Designing a minibinder against pullulanase

The target is a pullulanase from Bacillales, or possibly one domain of this starch-debranching enzyme. Its site spans a sheet, neighbouring loops and the edge of a helix, mixing hydrophobic patches with many acidic side chains.

Target sequence: MLAISSYTVEQIRDPFGIIAGNRYEFMINLEIPEEDELYSENGVSVRAVVKEADGEVSIVTYDVMETTTQRILEFDLEDDEEEELAAFCKEHLPEG

Starting binder, 64 residues: MKPKNSEERRRRRRLIRRYRDIIESAFEENPEAVKKLLQSSDVDDEIRSELFVVVSKLEERLSQ

Co-folded model of the target and the binder:
Amino acid sequence: MLAISSYTVEQIRDPFGIIAGNRYEFMINLEIPEEDELYSENGVSVRAVVKEADGEVSIVTYDVMETTTQRILEFDLEDDEEEELAAFCKEHLPEG
Amino acid sequence: MKPKNSEERRRRRRLIRRYRDIIESAFEENPEAVKKLLQSSDVDDEIRSELFVVVSKLEERLSQ
């Protein structure tokens, strides 16, 4: 279960009008216990690019990274964590 | 979360970085070349979406 502390989201614009549906970039900050292998004093975030069409949301790609440096951390989400991420992004898409 | 050591993801990140550099140098003066790059059959949906992150931020910056 992801311990999300805060997030931001921006819609990715397509000035050429060539991609179908909508794309968003999420930056999601996590609370990680100090005893966890993933722990970093610089914070831990998940950057997720998501696509939305007709209310359906999927993760295009994600990176686990340090919050302050944006250094990529070589970790993957487990399947249930990825499902949780997709559900979170679906619930938090900006209106309009 | 689990540790991962994926050569494929690193290779994709390097390719995205290279295309990002091309887009950043060309977008203002030759947007049609950028559009053609984004529509190339060599660019899959994941890569295209990442490059649109670059294009979106460039357009926003240039529109100010």

The binder has an N-terminal tail and three helices. Every structure and change in binding described here is computed rather than measured. Each trial makes substitutions in the best binder so far, called the parent. Residues belong to the binder unless identified as the target's.

Trial 1. Does Met1Leu/Phe52Glu weaken the predicted interaction with the target?

Prediction: Yes, greatly, leaving no reliable pose. In the parent, Met1 lies against target Leu38, Val64 and Phe75, while Phe52 in helix 3 meets target Asp14, Phe16, Ile18 and Ile19. A carboxylate probably suits that largely hydrophobic patch poorly, though Leu1 may contribute.

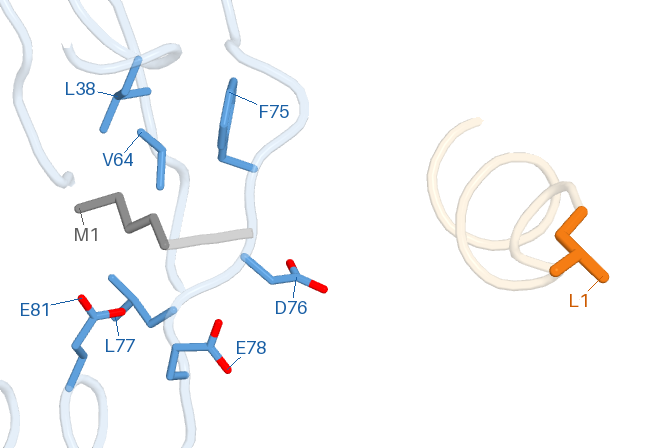
Met1Leu, overlaid on the parent's pose near target Leu38, Val64 and Phe75, with the old side chain gray, the new orange and target residues blue. Dashes in these pictures mark polar contacts in a single prediction; the text goes by what most predictions agree on, which may be fewer bonds.

Trial 2. Will Phe27Gln/Lys57Gln let the modelled binder engage more strongly?

Prediction: No, far less strongly, with no dependable placement. Phe27 in helix 1 touches target Phe16 in the parent, and Lys57 pairs with target Glu25. Glutamine supplies neither the ring nor the charge, so either loss could matter.

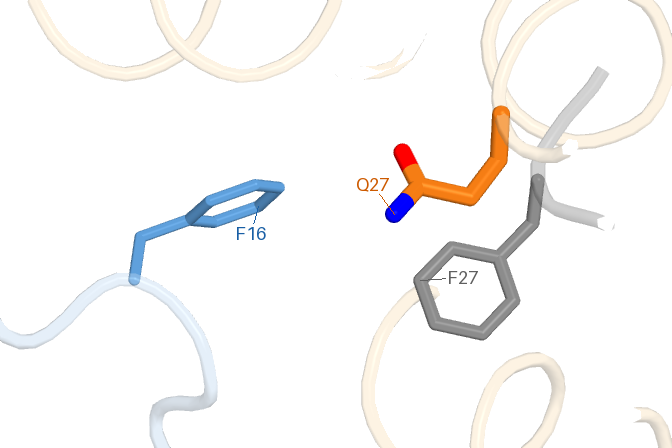
Phe27Gln beside target Phe16.

Trial 3. If we introduce Val34Leu/Glu60Asp, should we expect improvement?

Prediction: No, expect a decline. Leu34 in helix 2 still touches target Phe16, though Pro31 no longer does. Asp60 gains a salt bridge to target Arg13 but, like the glutamate, sits near negative target Glu10. These contacts do not clearly explain the decline.

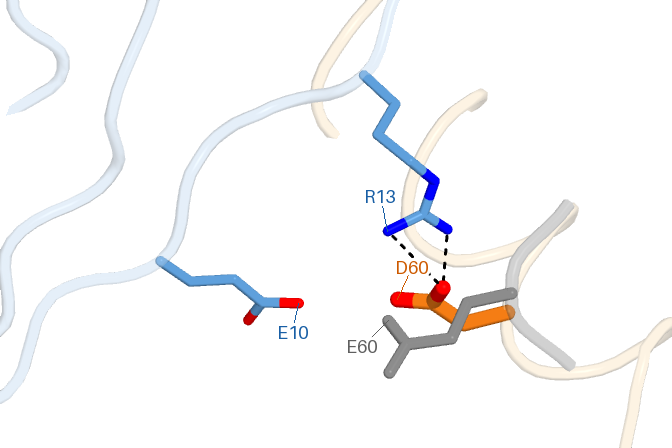
Glu60Asp with target Glu10 and Arg13.

Trial 4. In the model, does Lys35Arg/Phe52Leu/Val53Ile tighten or loosen the complex?

Prediction: Neither; it is about the same, and the parent stays. Leu52 retains target Asp14 and Ile19 but loses Phe16 and Ile18. Arg35 adds a hydrogen bond to the backbone of target Phe16, and Ile53 reaches beyond target Ile12 to Glu25 and Val49. Gains may offset losses.

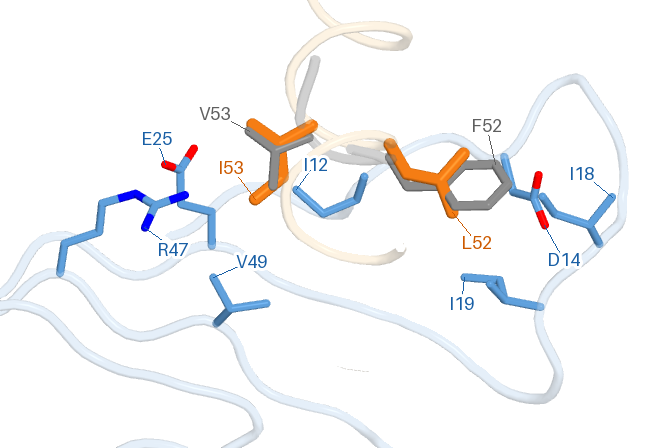
Phe52Leu/Val53Ile with target Ile12, Asp14, Ile19 and Val49.

Trial 5. How does Arg13Ala/Lys35Arg/Glu50Pro compare with the parent in predicted affinity?

Prediction: It falls far short. Ala13 gives up salt bridges to target Asp63 and Glu74, and Pro50 loses one to target Arg47. Proline may also distort helix 3, where Glu46 lets go of target Thr61. Arg35 still touches target Phe16.

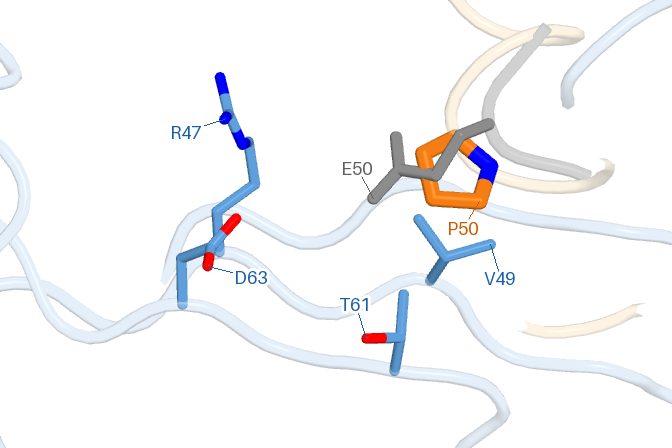
Glu50Pro with target Arg47, Thr61 and Asp63.

Trial 6. Does Lys4Tyr/Ser56Glu weaken the modelled interaction?

Prediction: Yes, severely, and the pose becomes uncertain. The parent's Lys4 pairs with target Asp76, which tyrosine cannot do by charge. Ser56 rests against target Ile12 and hydrogen-bonds to the backbone of target Arg13, a niche that glutamate may fit poorly.

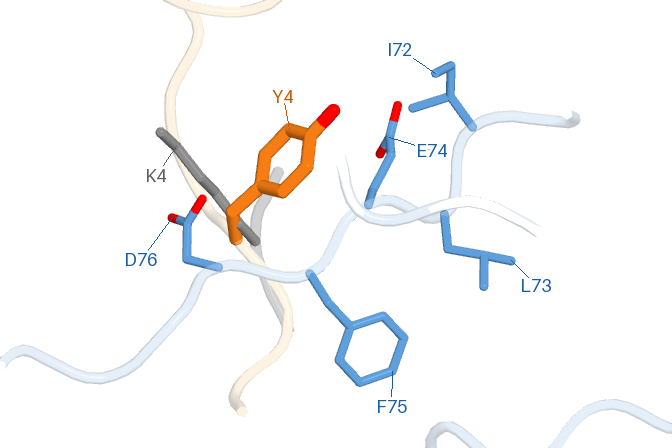
Lys4Tyr near target Glu74, Phe75 and Asp76.

Trial 7. Will Lys4Arg/Val53Leu give stronger predicted engagement?

Prediction: No, much weaker, without a settled pose. Arginine preserves the charge that faces target Asp76, and leucine the hydrophobicity that faces target Ile12. Shape may matter, but the parent's contacts do not explain so large a drop.

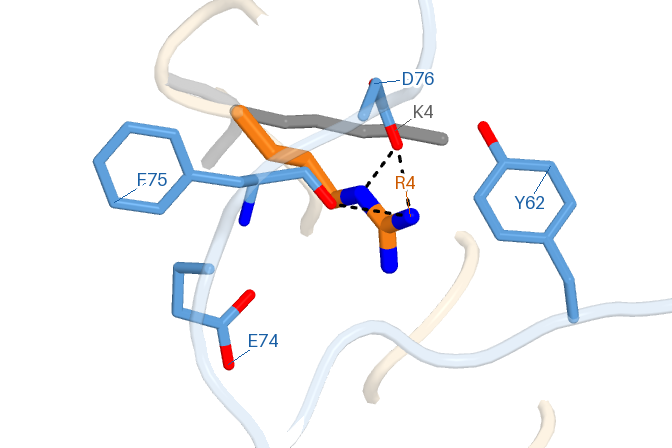
Lys4Arg near target Tyr62, Glu74 and Asp76.

Trial 8. Should we expect Asp45Ile/Phe52Trp to improve the binder?

Prediction: No, expect a steep decline and no trustworthy pose. Isoleucine cannot reproduce Asp45's salt bridges to target Arg23 and Lys51, and tryptophan may be too bulky for Phe52's place beside target Ile18 and Ile19.

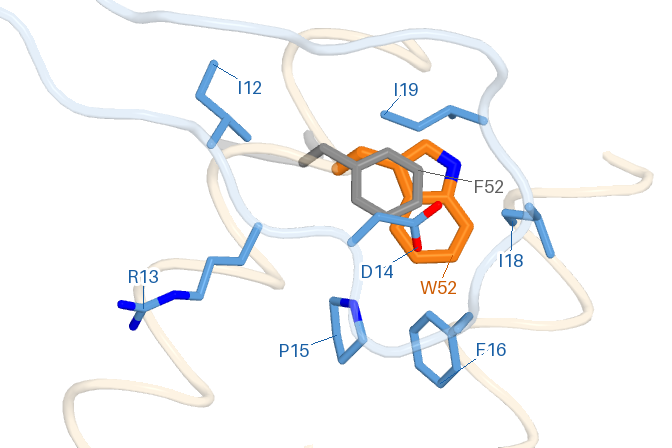
Phe52Trp, overlaid on the parent's pose near target Phe16, Ile18 and Ile19.

Trial 9. Does Leu38Phe/Val53Glu/Ser56Ala tighten or loosen the computed complex?

Prediction: It loosens it greatly, and no convincing arrangement emerges. Phe38 adds bulk where leucine meets target Phe16, Glu53 brings charge where valine meets target Ile12, and Ala56 lacks serine's hydrogen-bonding hydroxyl. Any could contribute.

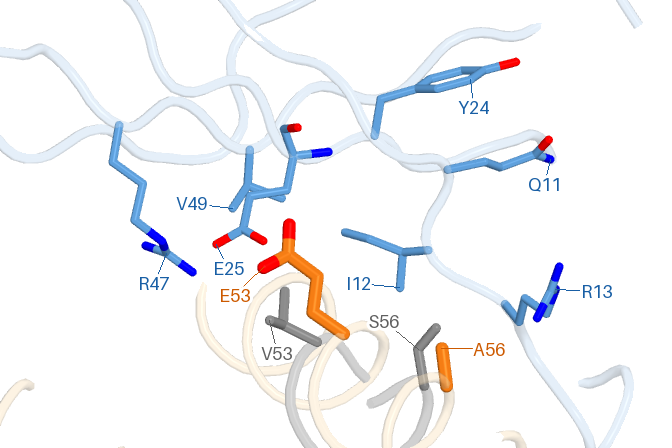
Val53Glu/Ser56Ala, overlaid on the parent's pose near target Ile12, Arg13 and Glu25.

Trial 10. How does the predicted affinity of Ser56Gln/Glu59Asp/Glu60Asp compare with the parent's?

Prediction: It falls short. Gln56 adds hydrogen bonds to target Glu10 and Gln11, but the shorter Asp59 loses target Pro15. Asp60 again pairs with target Arg13 while remaining near Glu10. Extra polar contacts evidently do not guarantee a gain.

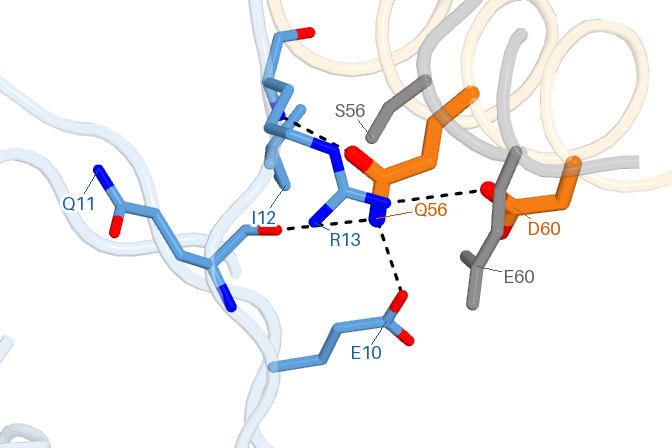
Ser56Gln/Glu60Asp with target Glu10, Gln11, Ile12 and Arg13.

Trial 11. Does Pro3Arg/Glu46Pro weaken the predicted interaction?

Prediction: No, it tightens, and this variant becomes the parent. Pro3 touched only target Phe75; Arg3 keeps that contact and forms salt bridges with target Asp36 and Glu81. Pro46 retains target Val60 but loses Thr61, and Met1 sheds some packing. Matching the tail's charge to this acidic region plausibly outweighs those losses.

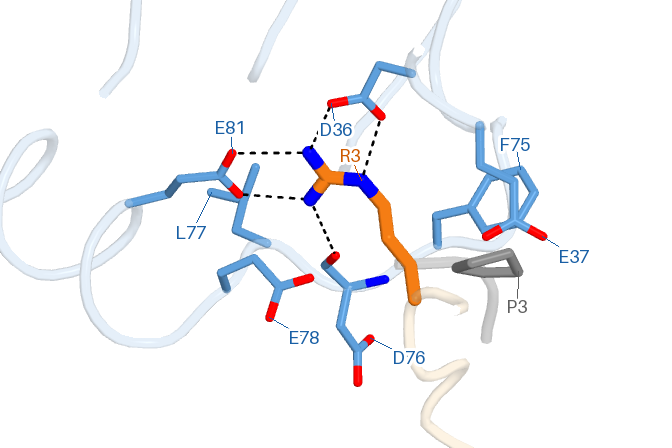
Pro3Arg with target Asp36, Phe75 and Glu81.

Trial 12. Will Arg10Gly/Phe52Ala/Lys57Leu let the modelled binder engage more strongly?

Prediction: No, far less strongly, and its placement is unresolved. The substitutions remove the charges that pair Arg10 with target Glu74 and Lys57 with target Glu25, along with the ring against target Ile18 and Ile19. Their separate costs are unknown.

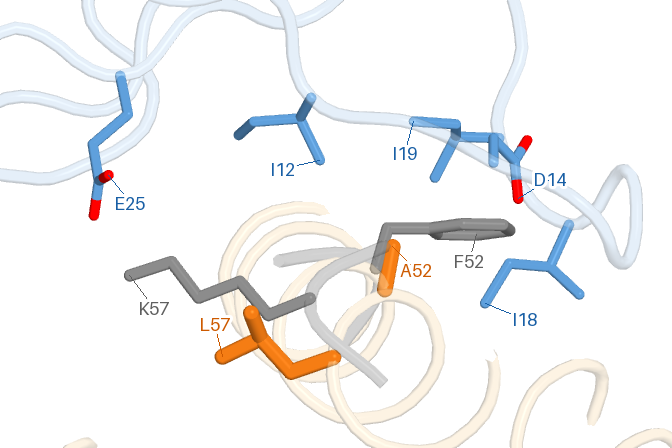
Phe52Ala/Lys57Leu near target Ile18, Ile19 and Glu25.

Trial 13. If we introduce Lys2Arg/Arg9Glu/Glu60Arg, should we expect improvement?

Prediction: Yes, and all three carry forward. Lys2 only grazed target Glu37, whereas Arg2 takes over the salt bridges to target Asp36 and Glu81 as Arg3 shifts to target Asp79. Arg60 turns a like-charge encounter with target Glu10 into a salt bridge. Glu9 does the reverse at target Asp76, so it may be a cost that the others cover.

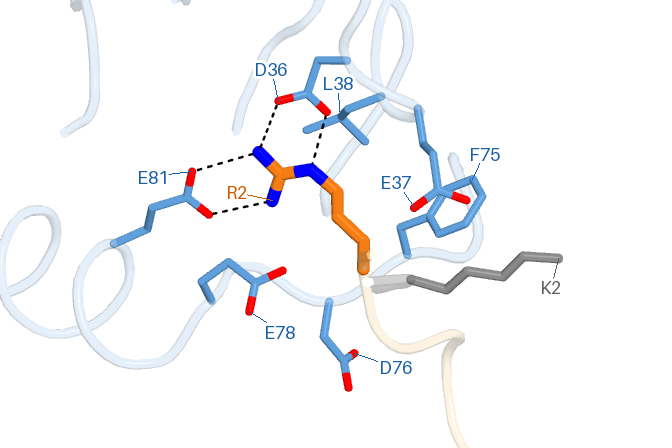
Lys2Arg with target Asp36, Glu37, Phe75 and Glu81.

Trial 14. In the model, does Gln39Glu/Arg60Pro tighten or loosen the complex?

Prediction: It loosens it. Glu39 still touches target Ile18, but Pro60 loses the salt bridge to target Glu10. That loss, helix strain from proline or the new charge beside a hydrophobic residue could be responsible.

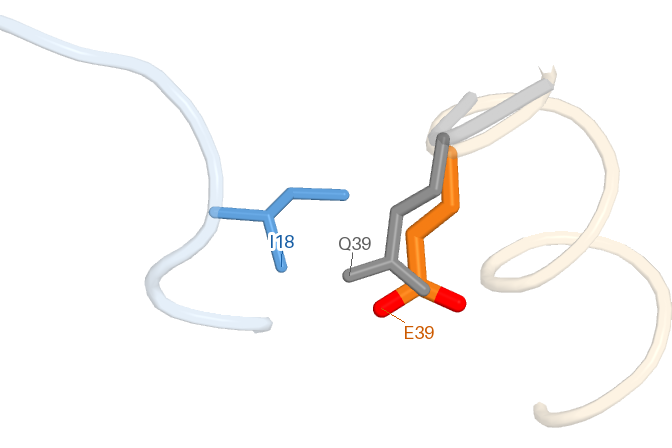
Gln39Glu beside target Ile18.

Trial 15. How does Leu38Ile/Phe52Trp compare with the parent in computed affinity?

Prediction: It falls far short. Trp52 touches more of the target loop, adding Pro15 and Phe16. However, positions 34 and 38 lose target Phe16, and Ser56 stops packing against target Ile12 and Arg13. The larger ring may displace its neighbours, though Ile38 could share responsibility.

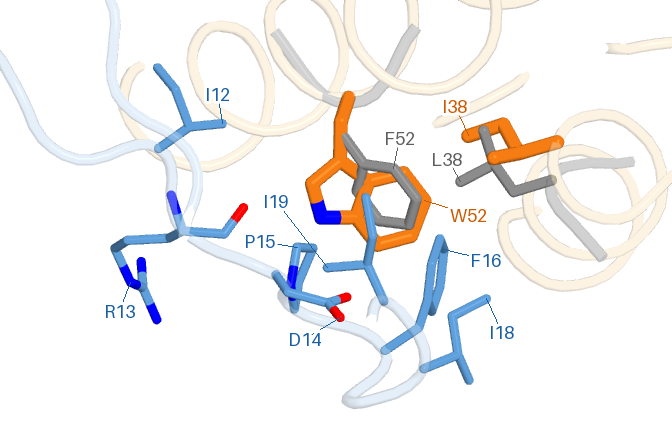
Phe52Trp/Leu38Ile with the target loop from Ile12 to Ile19.

Trial 16. Does Arg2Ala/Ser56Gly weaken the modelled interaction?

Prediction: Yes, greatly. Ala2 keeps target Phe75 but loses the salt bridges to target Asp36 and Glu81, while Arg3 parts from target Asp79. Gly56 loses its hydrogen bond and only brushes target Arg13. Both ends of the binder appear less well anchored.

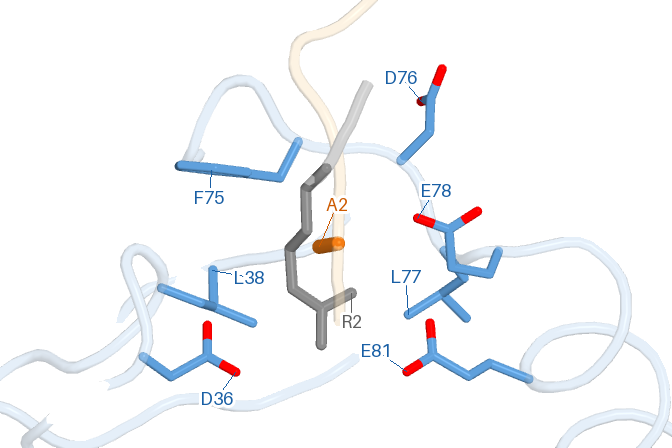
Arg2Ala with target Asp36, Phe75 and Glu81.

Trial 17. Will Leu38Val/Pro46Glu give stronger predicted engagement?

Prediction: Yes, and this becomes the parent. The smaller Val38 still touches target Phe16. Restoring Glu46 recovers packing and a hydrogen bond with target Thr61, while Arg3 and Arg10 gain salt bridges to target Asp76 and Glu74, respectively. This suggests, without proving, that Pro46 was not the source of the gain in trial 11.

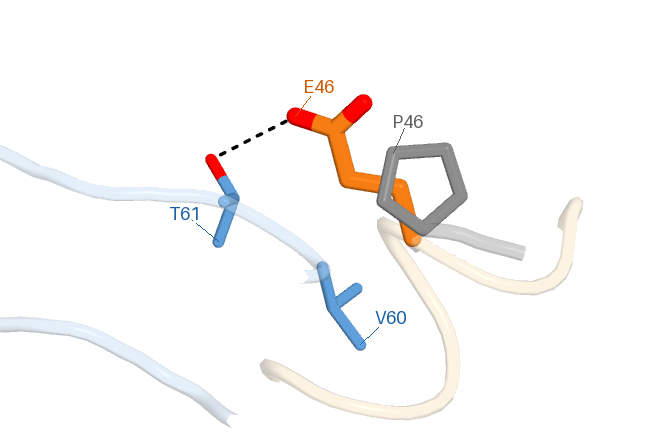
Pro46Glu with target Val60 and Thr61.

Trial 18. Should we expect Ser49Asp/Ser56Asp to improve the binder?

Prediction: No, expect a decline. The serines' hydrogen bonds to target Arg23 and Arg13 give way to salt bridges, but Asp45 and Glu59 lose their own bridges to those arginines. The new acids seem to compete for partners already taken.

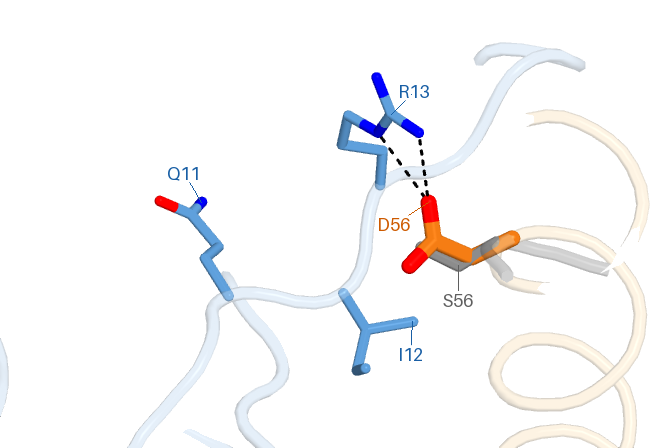
Ser56Asp with target Gln11, Ile12 and Arg13.

The best design comes from trial 17 and carries Lys2Arg/Pro3Arg/Arg9Glu/Leu38Val/Glu60Arg. It is predicted to bind far better than the start, with a confidently modelled interface.

Final binder: MRRKNSEEERRRRRLIRRYRDIIESAFEENPEAVKKLVQSSDVDDEIRSELFVVVSKLERRLSQ

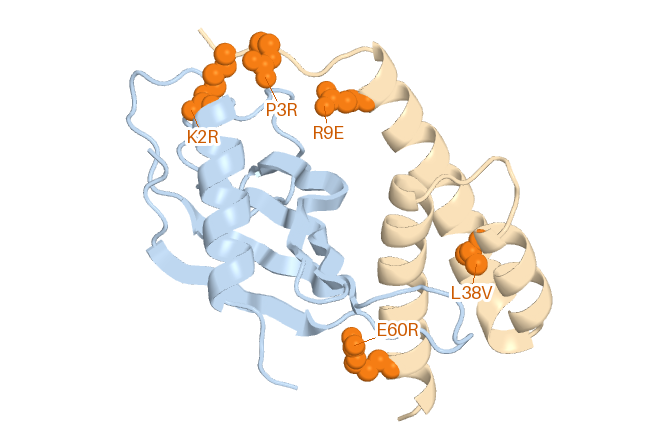
The final complex, with the target pale blue, the binder pale orange and side chains that differ from the start as orange spheres.

Since substitutions came in groups, preferences at single positions are inferences. The predictions favor arginines at positions 2 and 3 facing target Asp36, Glu81, Asp76 and Asp79, with the tail's backbone hydrogen-bonded along target Glu74 to Asp76. Positive side chains also suit positions 10, 13, 57 and 60, opposite target Glu74, Asp63, Glu25 and Glu10. Asp45 and Glu50 complement target Arg23 and Arg47, and Glu46 hydrogen-bonds to target Thr61.

Around target Phe16, the predictions favor hydrophobic packing from Phe27, Val34, Val38 and Phe52, with Val53 against target Ile12. Leu52 and Ile53 are tolerated together alongside Arg35. Position 56 appears to suit a small hydrogen-bond donor, as every variant replacing its serine fares worse. The predictions argue against tryptophan, alanine or glutamate at 52, charge at 53, proline at 50 or 60, and extra acids aimed at target arginines that already have partners.